Side-chain swaps in a minibinder against a CZB domain-containing protein

The target was a CZB domain-containing protein from Cytophagales, or possibly one domain of it: MDKIAKQDLIHAKAKHYVFKSKLRAYLEGSTEVSEAILADHNACVLGKWINEVGKVKYDRYTEIAELDTIHQRIHSTAREIIELKKKGEQKAIEAKMTTVNKIGGEIIEKIDELSDRLSEGTI

The starting binder had 88 residues: MMTKKEMIKRMRKLIKILKRLRKQGKNIDKLIEKAEEMSEVLEEFMEITDETGEGLTKEEEELLEEQFEVFELNFKFLGKKDKKKKKQ

Here is the predicted structure of the unmutated complex.
Amino acid sequence: MDKIAKQDLIHAKAKHYVFKSKLRAYLEGSTEVSEAILADHNACVLGKWINEVGKVKYDRYTEIAELDTIHQRIHSTAREIIELKKKGEQKAIEAKMTTVNKIGGEIIEKIDELSDRLSEGTI
Amino acid sequence: MMTKKEMIKRMRKLIKILKRLRKQGKNIDKLIEKAEEMSEVLEEFMEITDETGEGLTKEEEELLEEQFEVFELNFKFLGKKDKKKKKQ
């Protein structure tokens, strides 16, 4: 896998981890985290990467469309968490955070699958 | 601003401290998981920059700074939240 592709994929992972960290900080009461970047997958830095890098450079790999779908699911779950926080439903938030962690694992796994595809080329 | 090697060293040290706190019964599994995720990312950046002679892009520097900042905030709050009963 060439260096530019490796950089692209590690940027995607880092952007996902930024999202997870910001969601936790939001739940802890941070005022620095915008609800918009948590709720809207297109406002999220990983969402921007998917649209501007993934779909531009790697659209021929189905893993990009799959990543986009999985990423939309984590933001749908984040929207539910935002609503639960506004209602003060703390136990329900923890259950939804378990779902966030599971979907986050799927995001990382999909990025790793794309990495494997790129390391083999189109073989 | 830290060098790439200092960031990795700092992350490994934080992971070791968090594992010690878990041995003492603290509930820090989510922070350990995040520290390991950040360490993986940092090591991958280091591999790329070592091959290129070391240019992190401005975007990469901002991503790393942001991850460290948010993680350190959560790490400090772990001490306070876990001891919400204060110093006992």

The site was a largely helical, lysine-rich face of the target, with I10, A14, Y17 and V18 forming a hydrophobic strip. The binder laid its second and third helices along it, with V41 and F45 on the strip and glutamates paired with the surrounding target lysines. All structures here were modeled, and every effect on binding is a prediction drawn from them. Each mutant was built from and compared with the reference, the best design up to that point.

The first mutant combined E51Y and L63W, at binder positions that had rested against target K3 and K15, respectively. Carrying these swaps, the binder was predicted to be weaker than the reference. It could not be placed reliably on the target. The aromatic rings may have been too bulky beside those lysines.

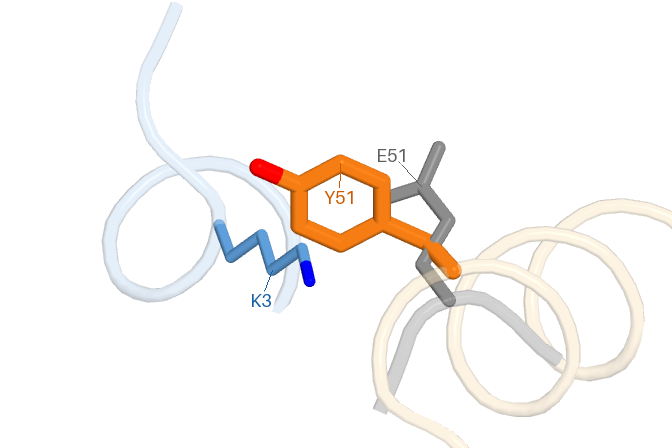
E51Y near target K3, overlaid on the earlier pose, with the old side chain gray, the new one orange and the target blue. Throughout, dashed lines are the polar contacts of just the one model drawn; the text counts only contacts that most of the models share.

Next came E44N and I48A. Binder E44 had touched target I10 and formed a salt bridge with K13, while binder I48 had covered target Q7 and I10. It seemed that the pair left predicted affinity lower. No dependable pose emerged, but shortening both side chains plausibly uncovered target I10.

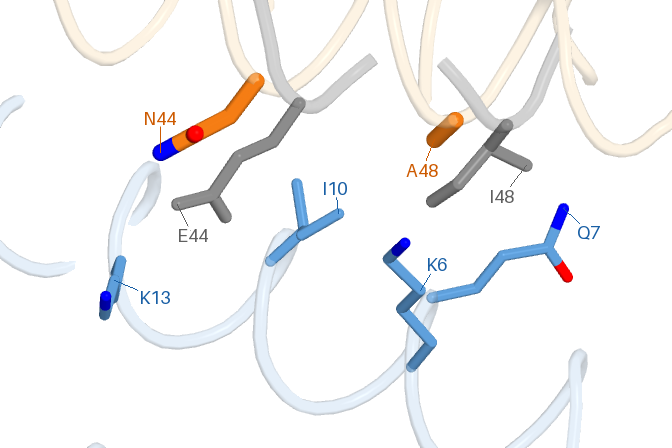
E44N and I48A with target K6, Q7, I10 and K13.

E51S and E60K changed the glutamate against target K3 and the one hydrogen-bonded to target H11. The modeled interaction suffered. The binder's position was uncertain, though a lysine would probably replace a hydrogen-bond acceptor poorly on so positive a face.

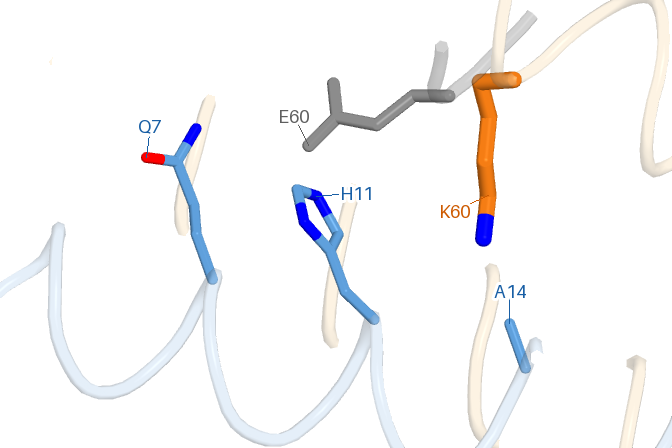
E60K, overlaid on the earlier pose, with target Q7, H11 and A14.

E44Q, V70A and F77Y came together. Binder E44 had engaged target I10 and K13, V70 had sat on target S21, and F77 had lacked a steady partner. Following these swaps, the complex was predicted to be more stable, and this mutant became the reference. Q44 kept target I10 without the salt bridge, A70 met target K22, and Y77 lay against the target's E28, G29 and S30. Elsewhere, binder E60 gained a hydrogen bond to target Q7, while binder E59 lost its pairing with target K15. The tyrosine's reach onto the loop may have helped, although no swap was tested alone.

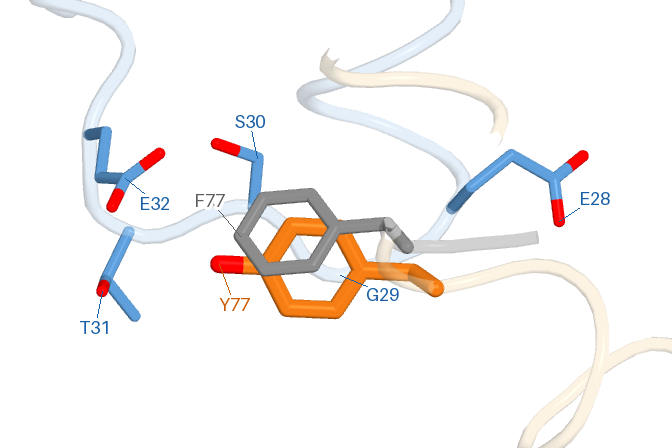
F77Y with target residues E28 to E32, the old binder overlaid on the new pose.

In the next mutant the swaps were E37Y, V41Y and N74L. Binder E37 had touched target Y17 and paired with K20, and V41 had covered target A14 and Y17. N74 had hydrogen-bonded to the target backbone at S21 and A25. Carrying all three, the binder was expected to be far weaker than the reference. It found no convincing pose, perhaps because it lost polar anchors while crowding the central strip.

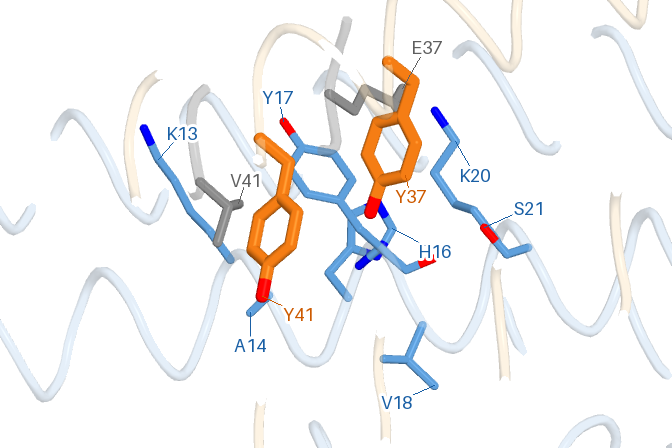
E37Y and V41Y, overlaid on the earlier pose, near target A14, Y17 and K20.

E33V, F71Y and K76R altered two residues that had only grazed target K20 and S21, and a lysine paired with target E32. It appeared that they left computed affinity much lower. There was no trustworthy pose, and the modest original contacts did not explain so large a loss.

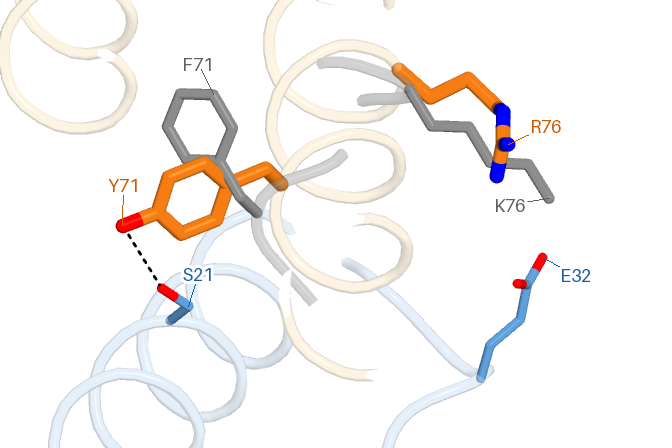
K76R and F71Y with target S21 and E32.

N74E and K81R replaced the backbone-binding asparagine and a loop lysine resting on target E28. The predicted interaction with the target suffered. R81 made a salt bridge to target E28, but E74 merely touched target R24, and the backbone hydrogen bonds were gone. Unlike asparagine, a charged glutamate side chain cannot donate to a backbone carbonyl, which may account for the loss.

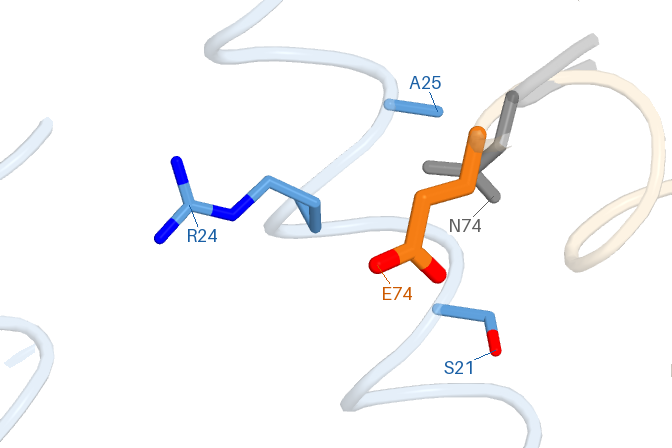
N74E with target S21, R24 and A25.

K81R was then paired with V41T, changing the residue on target E28 and the valine on target A14 and Y17. After these swaps, the modeled complex was less stable. T41 kept target A14 but lost Y17, and R81 had no lasting contact this time. A hydroxyl probably suited that hydrophobic patch less well than valine's methyl group.

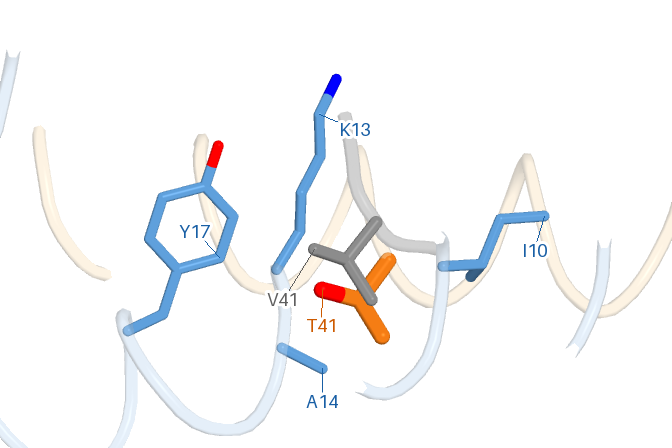
V41T with target I10, K13, A14 and Y17.

E60I and K85M followed. Binder E60 had hydrogen-bonded to target Q7 and H11, whereas K85 had no regular partner. With these swaps, the binder was predicted to be much weaker than the reference. Its placement was unresolved. Isoleucine cannot make those bonds, and both mutants that replaced E60 fared poorly, suggesting that the glutamate mattered.

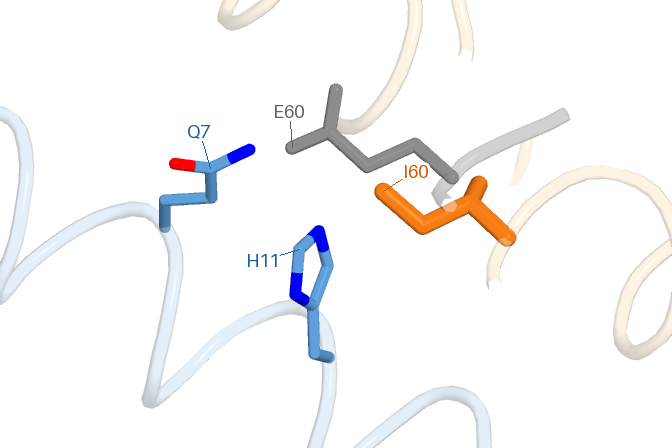
E60I with target Q7 and H11.

R20K and F71L changed a first-helix arginine with no steady target contact and a phenylalanine that had brushed target S21. It seemed that they left predicted affinity higher, and both were kept in the reference. Binder K20 still had no partner, and L71 still only brushed target S21. Binder E40 settled against target Y17, while N74 let go of target A25. These shifts did not explain the gain.

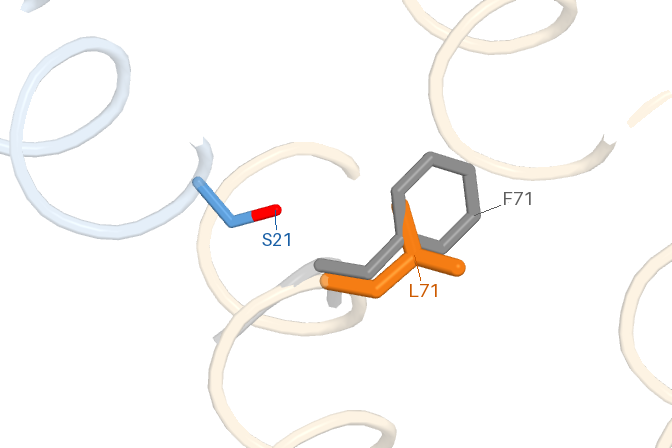
F71L beside target S21.

E37K and E40K reversed two charges that had paired with target K20 and K13, on side chains that both touched target Y17. The computed interaction suffered badly. No reliable pose remained, most likely because lysines now faced lysines.

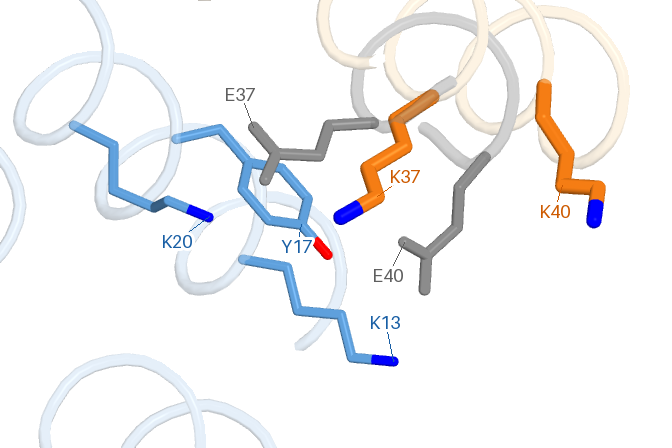
E37K and E40K, overlaid on the earlier pose, with target K13, Y17 and K20.

Q67A was made alone, at a glutamine that had leaned on target V18. Following the swap, the complex was predicted to be more stable, making this the new reference. A67 and binder M38 now both touched target Y17, and binder K34 formed a backbone hydrogen bond with it. Binder E40 lost its bonds to target K13 and Y17. The smaller side chain probably let the target's tyrosine settle between the two helices.

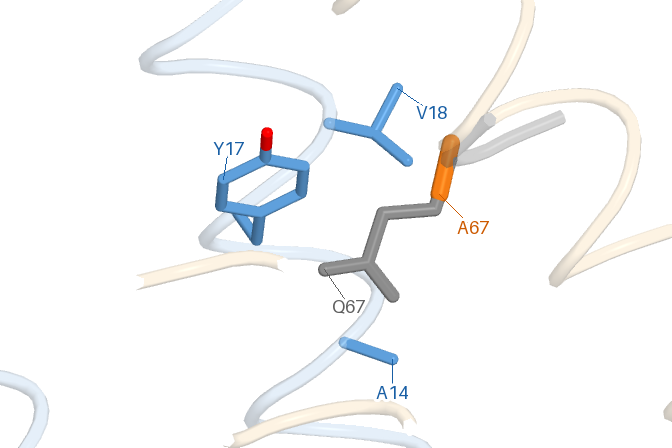
Q67A with target A14, Y17 and V18.

M38R and L71F changed the methionine against target Y17 and the leucine that skimmed target Y17 and S21. Carrying them, the binder was expected to be far weaker than the reference. It had no well-defined pose. Added charge and bulk may have spoiled the space around target Y17.

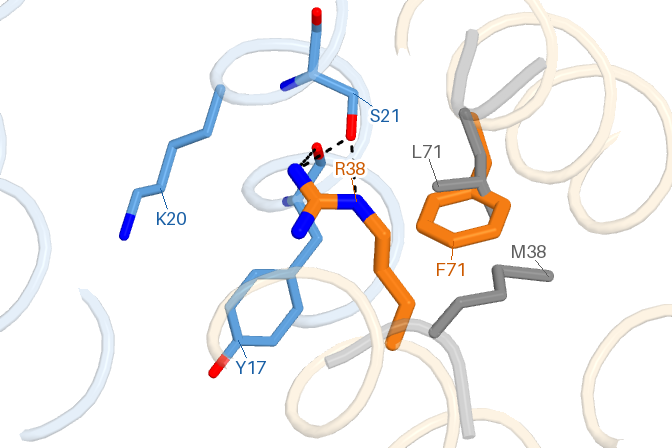
M38R and L71F with target Y17, K20 and S21.

K30R and I48H lay at opposite ends of the second helix. Binder K30 had touched target R24 despite their like charges, and I48 had covered target Q7 and I10. It appeared that the pair left modeled affinity higher, and this mutant became the reference. R30 stayed by target R24 but added salt bridges to target E28 and E94. H48 kept the isoleucine's partners and also reached target K3 and K6. Binder E54 paired with target K3, while E47 lost target K6. The wider reach of either new side chain could have been responsible.

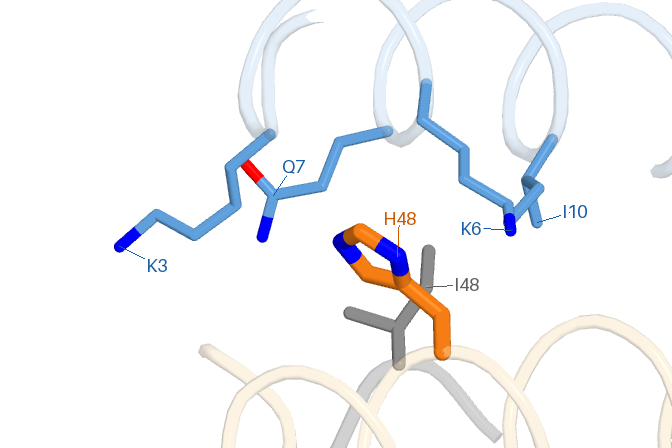
I48H with target K3, K6, Q7 and I10.

E37K and E40K were also tried with T52M. Binder E37 had still engaged target Y17 and K20, E40 had by then no steady contact, and T52 had touched target K3. The predicted interaction suffered severely. The binder could not be placed with confidence, and repulsion from target K20 was again a plausible cause.

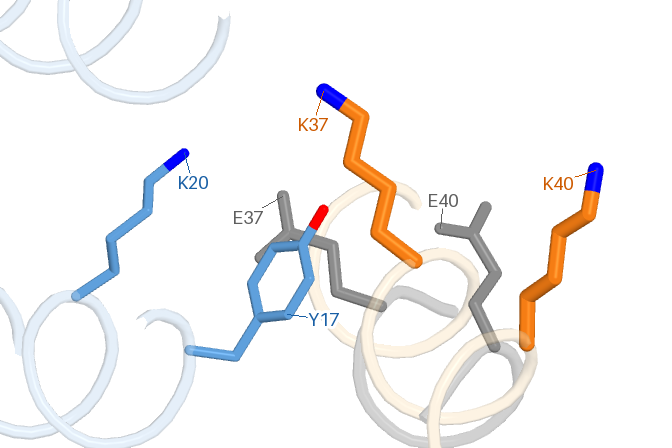
E37K and E40K with target Y17 and K20.

E40K and V41T combined a swap at that unpartnered glutamate with one at the valine on target A14 and Y17. With both in place, the modeled complex was much less stable. No clear pose was found. The loss exceeded that of the earlier V41T mutant, hinting that positive charge at binder position 40 was costly even without direct contact, though the backgrounds differed.

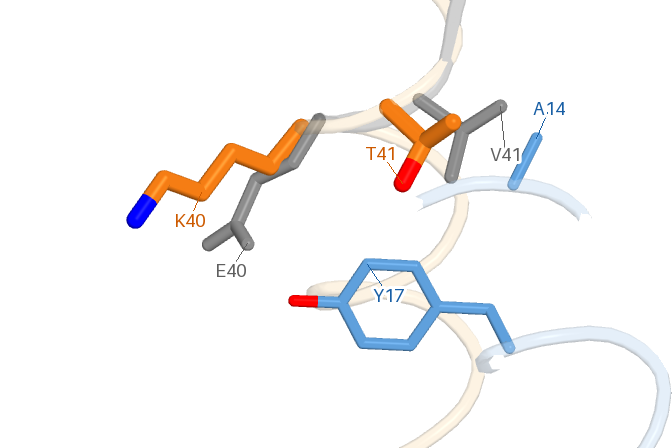
V41T and E40K with target A14 and Y17.

The best design overall carried R20K, K30R, E44Q, I48H, Q67A, V70A, F71L and F77Y, and was predicted to bind far better than the start: MMTKKEMIKRMRKLIKILKKLRKQGKNIDRLIEKAEEMSEVLEQFMEHTDETGEGLTKEEEELLEEAFEALELNFKYLGKKDKKKKKQ

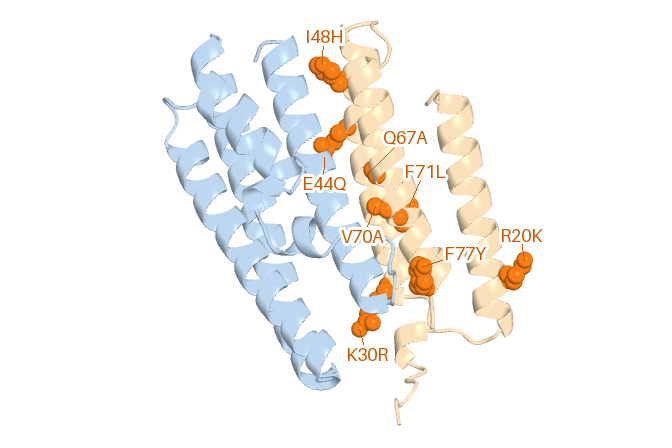
The final complex, with the target pale blue, the binder pale orange and the side chains changed from the start as orange spheres.

The predictions favored a binder that covered the target's hydrophobic strip with nonpolar side chains at M38, V41, F45 and L63, and left room for target Y17 with a small residue at 67, the only swap tested alone. Around that core they favored matched polar partners: binder E37 for target K20, E60 for target H11, and N74 for the target backbone. At the edges, the better designs had R30 reaching target E28 and E94, H48 against the target's N-terminal helix, and Y77 on the target loop at G29 and S30, though each arrived with other swaps. The changes to avoid, also inferred from combined swaps, were lysine at binder positions 37, 40 and 60, polar or bulky replacements for V41, charge or extra bulk beside target Y17, and loss of the hydrogen bonds made by binder E60 and N74.